Interviewer: The target is an ArsR family transcriptional regulator from Actinomycetes: MDESHLLAVVNARHLVDDLQTIRRGWESKITARRNSAVHRVADLLIKHPVINAQLVSDQLHIAIGNVYRYLDPLVEARIIVELTDQGRNRAWRSPEVLSALDAFTERAGRRALFA

The starting nanobody is: DVQLVESGGGLVQAGGSLRLSCAASGFTSYLSIMYWGRQAPGKGREWVSGINRRGNIIAYASSVKGRFTISRDNAKNTLYLQMNNLKPEDTALYYCVKKDLLVLILTGDLSSSAYWGQGTQVTVSS

This is the structural model for those sequences.
Amino acid sequence: MDESHLLAVVNARHLVDDLQTIRRGWESKITARRNSAVHRVADLLIKHPVINAQLVSDQLHIAIGNVYRYLDPLVEARIIVELTDQGRNRAWRSPEVLSALDAFTERAGRRALFA
Amino acid sequence: DVQLVESGGGLVQAGGSLRLSCAASGFTSYLSIMYWGRQAPGKGREWVSGINRRGNIIAYASSVKGRFTISRDNAKNTLYLQMNNLKPEDTALYYCVKKDLLVLILTGDLSSSAYWGQGTQVTVSS
């Protein structure tokens, strides 16, 4: 019986809806021009809620020296929070995306542990 | 990319205790569900215990409930299994697994969403 797969599909739709709501809510907080790479970093955060400069550079094809420029508006808007500030180990996280993932896992309960 | 290294196995007499560790590399561990599995000689793999990212959702196989305790330290990217009152039937290769649930949900690709350790041997003598 595929009841567990049906429940997983239903839970995944709720998570997708939450992520879409989060991303849409960021539109009013981002003051950068529509064409700015800041919006591309915001899109990346939905898939990768924990990032560092190398990941952004690799995924978006942005020179690594330019990445911080696009992170700054997201930090200012409190869309991301820095995990570390020790130079090369710098990383940032999206609290909203991580919270949505935790809520998804907690709704799925022990079944999420077998997935 | 992501590597999992188990340690803490060994030879122990029945009734004894061992603490297994699984050190995970990579910063994406914040997304991970982790679990312990084991494989006894000549047997299939058995799921032992799992834990979510925050550590507030935990499950155990009935064969180990009350004797084993899973925990994680996200600051150290390390998963633990405290094994008490060990029995000869607990003899197995113990391995940890890290699953990236977001990748699995968004892509459906099981092979890219799971990382496996090499395992650490636990042998319980009678």

All structures and binding outcomes here are computer predictions, not measurements.

What does I33V do in the binder's CDR1, numbering sequentially along the chain?

Designer: Predicted binding is about unchanged. Ile33 rests against the target's Thr105, Ala112 and Leu113, while the shorter valine meets Leu113 and Phe114. The binder's Lys99 also loses a hydrogen bond to the backbone of target Ala115. The changes may offset each other, and the starting design remains the incumbent.

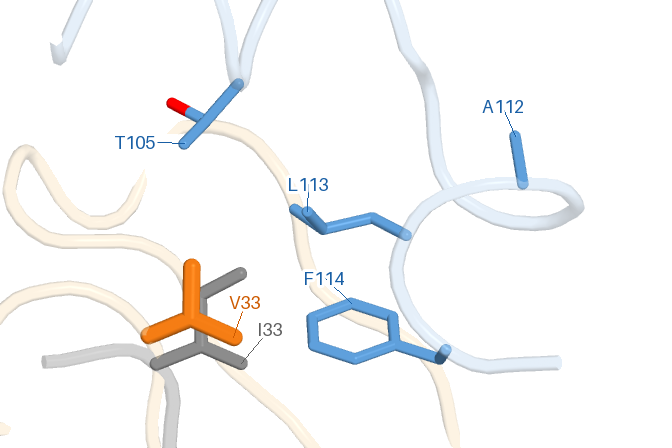
I33V beside target Thr105, Ala112, Leu113 and Phe114, with the old side chain gray, the new one orange and the target's residues blue. The close-ups each come from a single predicted structure, whose polar contacts are dashed; the text goes by what most predictions agree on, which may be fewer bonds.

Interviewer: What about L102I, in CDR3?

Designer: It is predicted to be harmless, but brings no gain and is not kept. Isoleucine touches the same target residues as leucine: Lys47, Pro49 and Leu101. A hydrophobic side chain of equal size apparently serves despite its different branching.

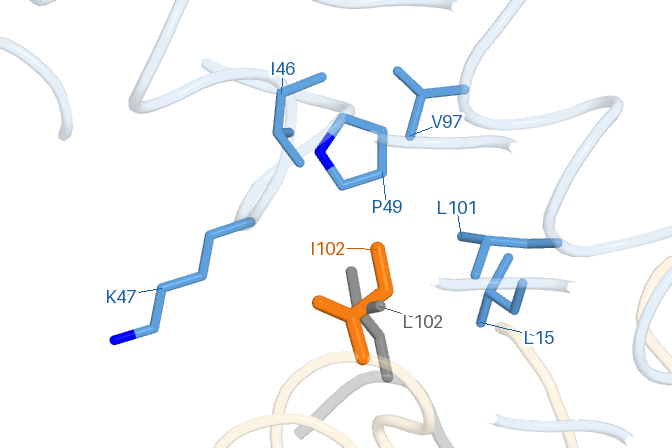
L102I with target Lys47, Pro49 and Leu101.

Interviewer: And I57H, in CDR2?

Designer: That variant is predicted to bind far more weakly. Ile57 lies across the target's Glu106, Gly109, Arg110 and Leu113. A polar ring may suit that surface poorly, but the variant cannot be placed reliably, so its contacts are unknown.

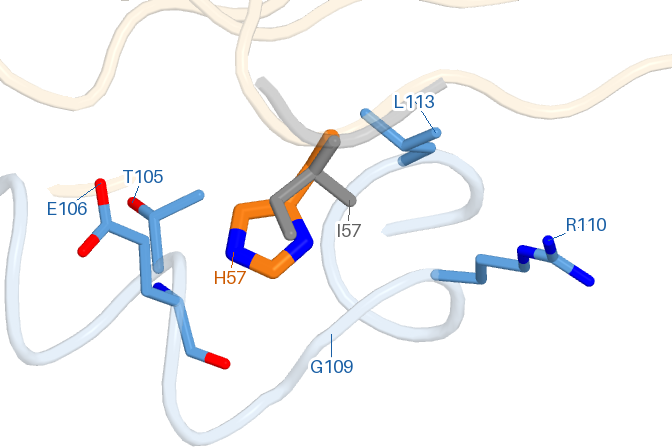
I57H laid onto the incumbent's pose, with target Glu106, Gly109, Arg110 and Leu113.

Interviewer: How does L31G fare in CDR1?

Designer: It is a predicted gain, and becomes the incumbent. Leu31 has no stable contact, and glycine only grazes the target's Val50, Leu98 and Leu101. Elsewhere, however, the binder's Arg53, Leu101 and Leu102 gain contacts with target Leu98, Leu101 and Leu15, respectively. Removing the side chain may let the neighbouring loops settle closer.

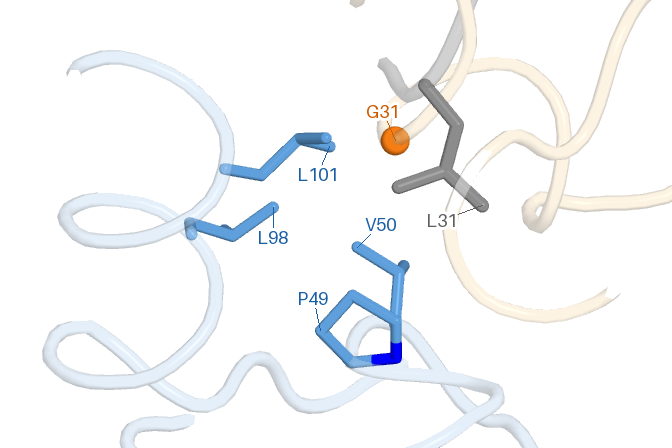
L31G near target Pro49, Val50, Leu98 and Leu101.

Interviewer: What happens with G50R, in CDR2?

Designer: Predicted binding is sharply reduced. Gly50 just brushes target Leu113, and the arginine variant has no dependable placement. There is probably too little room for a long, charged side chain.

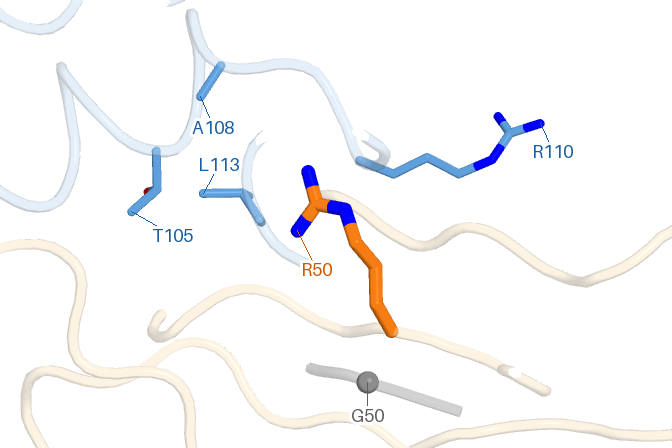
G50R with target Thr105, Ala108, Arg110 and Leu113.

Interviewer: And R53K, in the same loop?

Designer: It is a large predicted loss. Arg53 forms a salt bridge with target Asp102 and leans on target Leu98, whereas lysine holds no steady contact. Positive charge alone seems insufficient, perhaps because the bridge needs arginine's reach and its broad hydrogen-bonding tip.

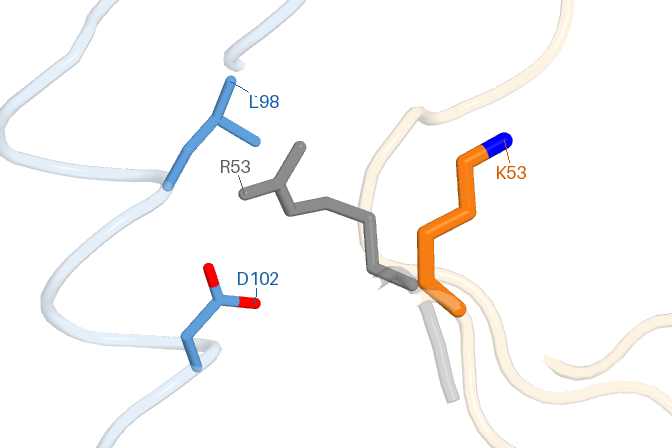
R53K beside target Leu98 and Asp102.

Interviewer: What does L102V do in CDR3?

Designer: It is predicted to be harmful. In the incumbent, Leu102 reaches the target's Leu15, Leu19, Lys47, Pro49 and Leu101, and valine retains only the last. Since isoleucine is tolerated in the starting design, valine is probably just too short to fill this largely hydrophobic pocket.

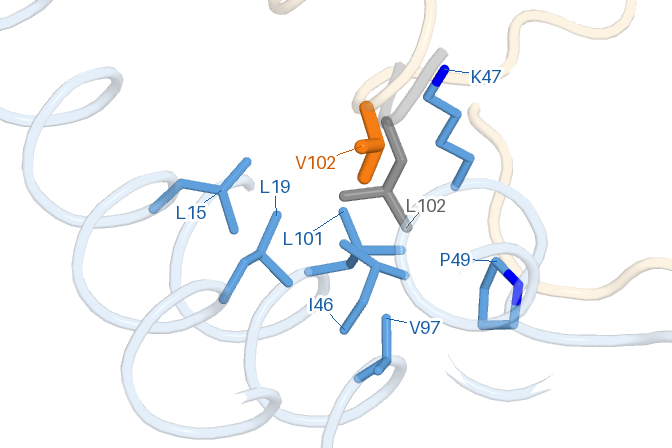
L102V among target Leu15, Leu19, Lys47, Pro49 and Leu101.

Interviewer: How about I33V now, with Gly31 present?

Designer: This variant is predicted to bind more tightly, so Val33 is carried forward too. Ile33 touches target Ala112 and Leu113, and valine keeps only Leu113, which does not explain the gain. The same mutation is neutral with Leu31, suggesting that its value depends on how CDR1 sits.

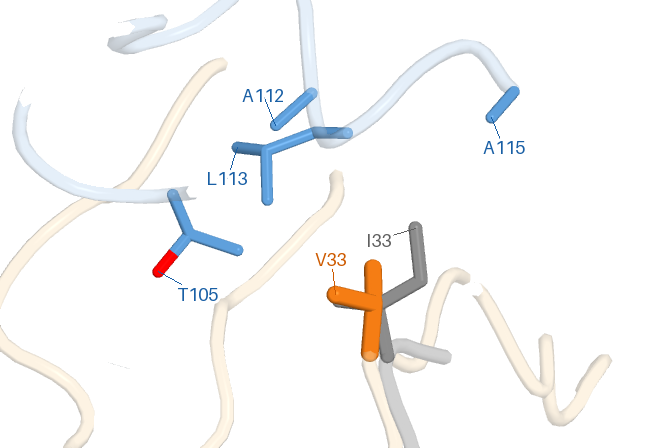
I33V with target Thr105, Ala112, Leu113 and Ala115.

Interviewer: What comes of R54N, in CDR2?

Designer: Predicted binding stays about level, and the incumbent stands. Arg54 contacts target Asp102 and makes a salt bridge with target Glu106. Asparagine instead hydrogen-bonds to that aspartate, while the binder's Gly26 and Ile57 gain contacts that may compensate.

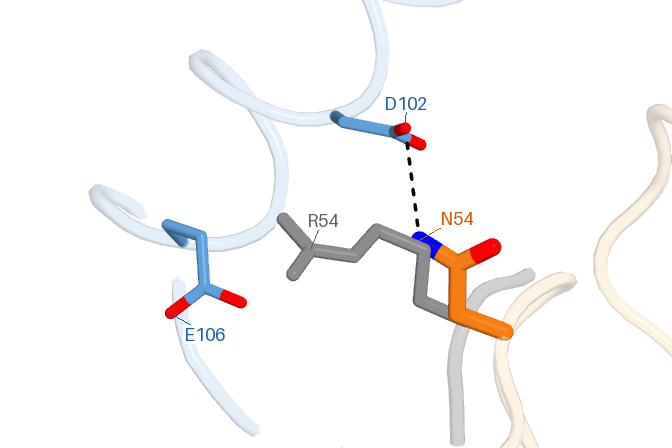
R54N beside target Asp102 and Glu106.

Interviewer: And V103R, in CDR3?

Designer: Predicted binding is reduced. Val103 sits against target Lys47, but arginine finds no lasting partner, and the binder's Leu101 and Leu102 lose hydrophobic contacts. The lysine's hydrocarbon stem plausibly suits valine, while its charge repels arginine.

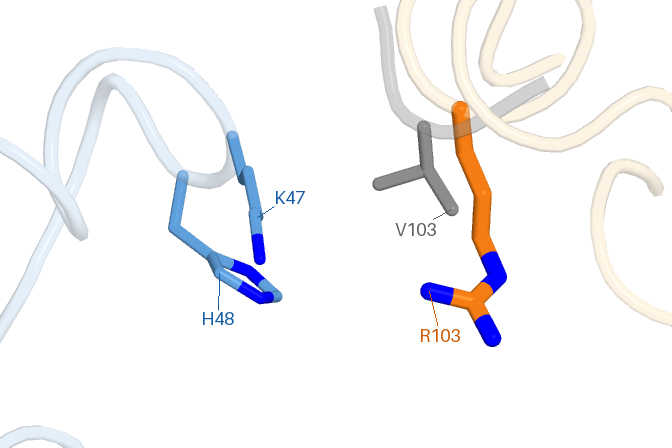
V103R with target Lys47 and His48.

Interviewer: What is the effect of G31S, in CDR1?

Designer: The variant is predicted to bind more weakly. Serine picks up target Pro49, and contacts shift elsewhere: the binder's Asn52 gains a hydrogen bond to target Thr105, while its Lys99 leaves target Ala115. Glycine outperforms both leucine and serine, so minimal bulk or backbone freedom may be what counts.

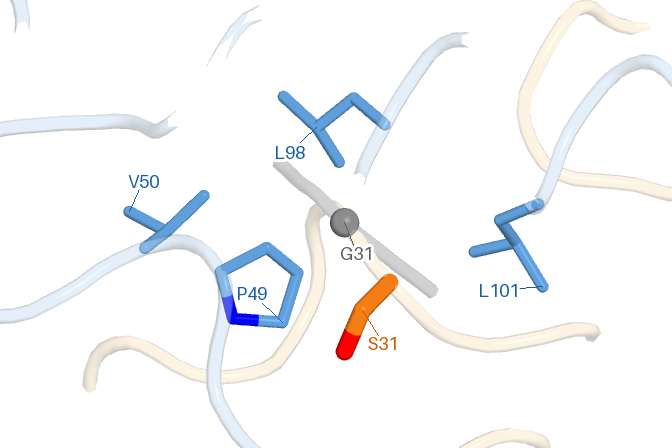
G31S near target Pro49, Val50, Leu98 and Leu101.

Interviewer: How does G108N fare in CDR3?

Designer: It is predicted to be very harmful. Neither residue makes a steady contact with the target, yet the pose shifts, and the binder's Arg53, Ile57 and Lys99 part from target Leu98, Gly109 and Ala115, respectively. Glycine may permit a loop shape that asparagine disturbs.

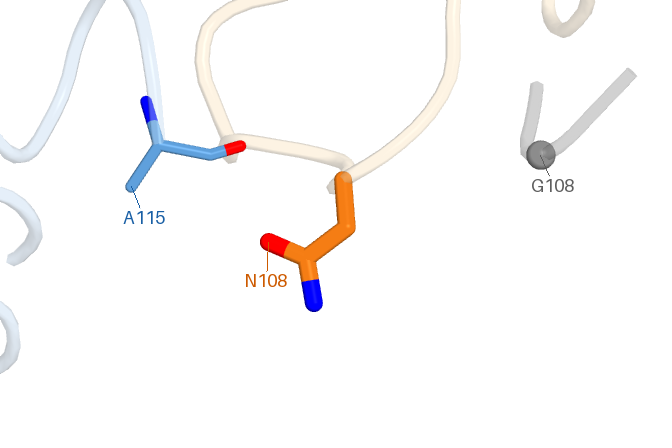
G108N with target Ala115, the old binder laid onto the new pose.

Interviewer: What about I105L, also in CDR3?

Designer: Predicted binding is greatly reduced. Ile105 touches the target's Ala12 and Phe104, while leucine keeps Ala12 and trades Phe104 for Leu15 and Val16. The binder's Leu101, Leu102 and Leu106 all lose hydrophobic contacts, so the altered branching seems to unsettle the whole cluster.

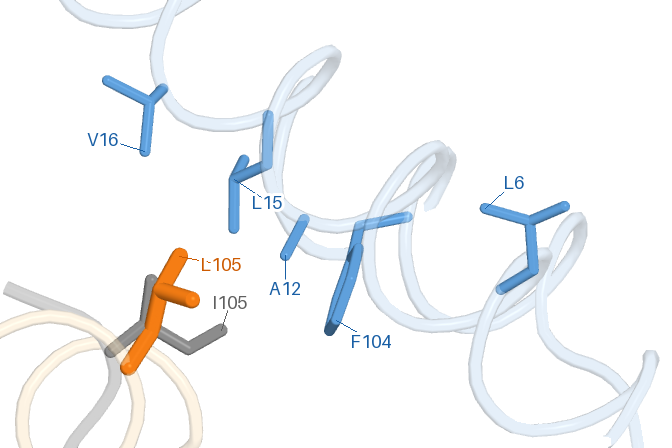
I105L among target Ala12, Leu15, Val16 and Phe104.

Interviewer: And Y35E, in CDR1?

Designer: It is predicted to be helpful, and joins the incumbent. Tyr35 only skims target Leu113, whereas glutamate lies against target Phe114. The binder's Val33 moves over to that same ring, and its Tyr30 and Ile57 gain target Leu98 and Arg110, respectively, though some other contacts go. No new salt bridge appears, so the benefit may come from removing bulk more than adding charge.

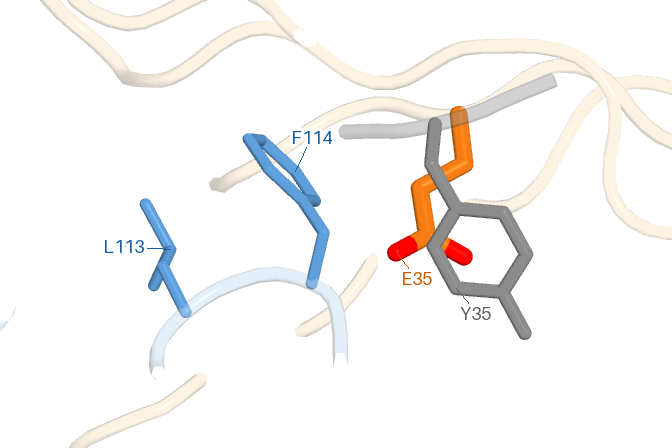
Y35E beside target Leu113 and Phe114.

Interviewer: What does I57N do in CDR2?

Designer: It brings a large predicted loss. Ile57 now covers the target's Thr105, Glu106, Arg110 and Leu113. Asparagine keeps Leu113 and hydrogen-bonds to the backbone of target Thr105 and Ala108. Taken with histidine, this suggests that polar groups cannot replace isoleucine's broad nonpolar contact.

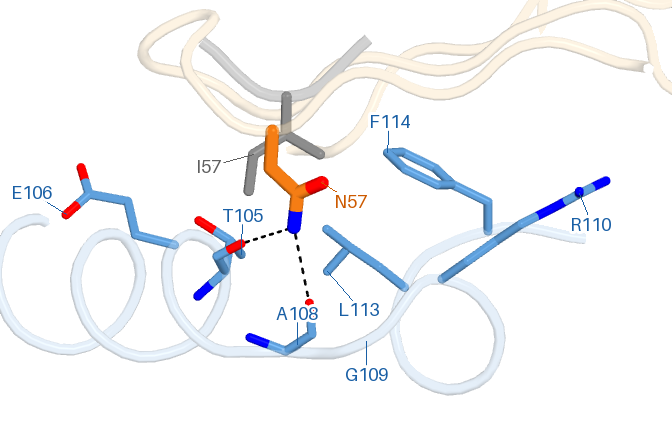
I57N with target Thr105, Glu106, Ala108, Arg110 and Leu113.

Interviewer: And L102R, in CDR3?

Designer: That variant is predicted to bind much more weakly. Leu102 nestles among the target's Leu15, Lys47, Pro49 and Leu101, and with arginine no trustworthy arrangement emerges. Burying a positive charge among leucines and beside a lysine is probably costly.

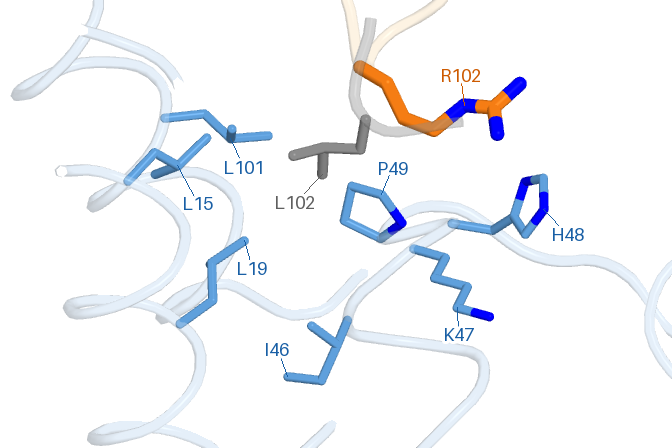
L102R among target Leu15, Lys47, Pro49 and Leu101.

Interviewer: Which design is best overall?

Designer: The one carrying L31G, I33V and Y35E. It is predicted to bind far more tightly than the start, and its interface is modelled with confidence.

Its sequence is: DVQLVESGGGLVQAGGSLRLSCAASGFTSYGSVMEWGRQAPGKGREWVSGINRRGNIIAYASSVKGRFTISRDNAKNTLYLQMNNLKPEDTALYYCVKKDLLVLILTGDLSSSAYWGQGTQVTVSS

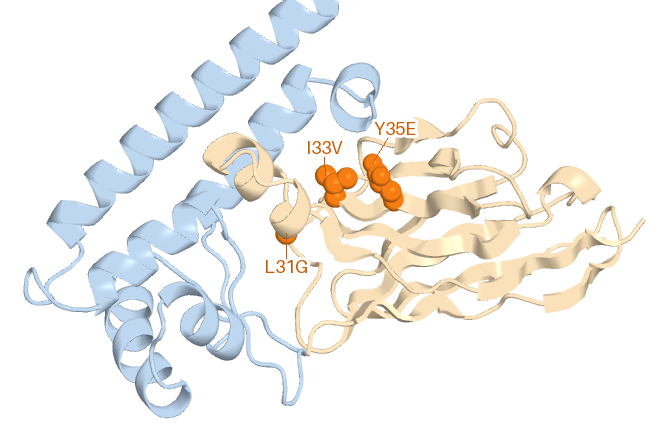
The final complex, with the target pale blue, the binder pale orange and the side chains that differ from the start as orange spheres.

Interviewer: What does this target want from a binder?

Designer: The predictions favor a hydrophobic CDR3. Position 102 prefers a leucine-sized nonpolar side chain for the pocket around target Leu15, Pro49 and Leu101. Around it, the binder's Val103 and Leu106 meet target Lys47, and its Ile105 meets target Phe104.

In CDR2, they favor Arg53 for the salt bridge to target Asp102, and nonpolar Ile57 against the target's stretch from Thr105 to Leu113, while position 54 accepts arginine or asparagine. In CDR1, they favor less bulk: Gly31, with Val33 and Glu35 joining framework Trp47 around target Phe114.

They argue against arginine at binder positions 50, 102 and 103, polar residues at 57, and replacing the glycines at 31 and 108. Even conservative mutations need care, since R53K and I105L are both large predicted losses.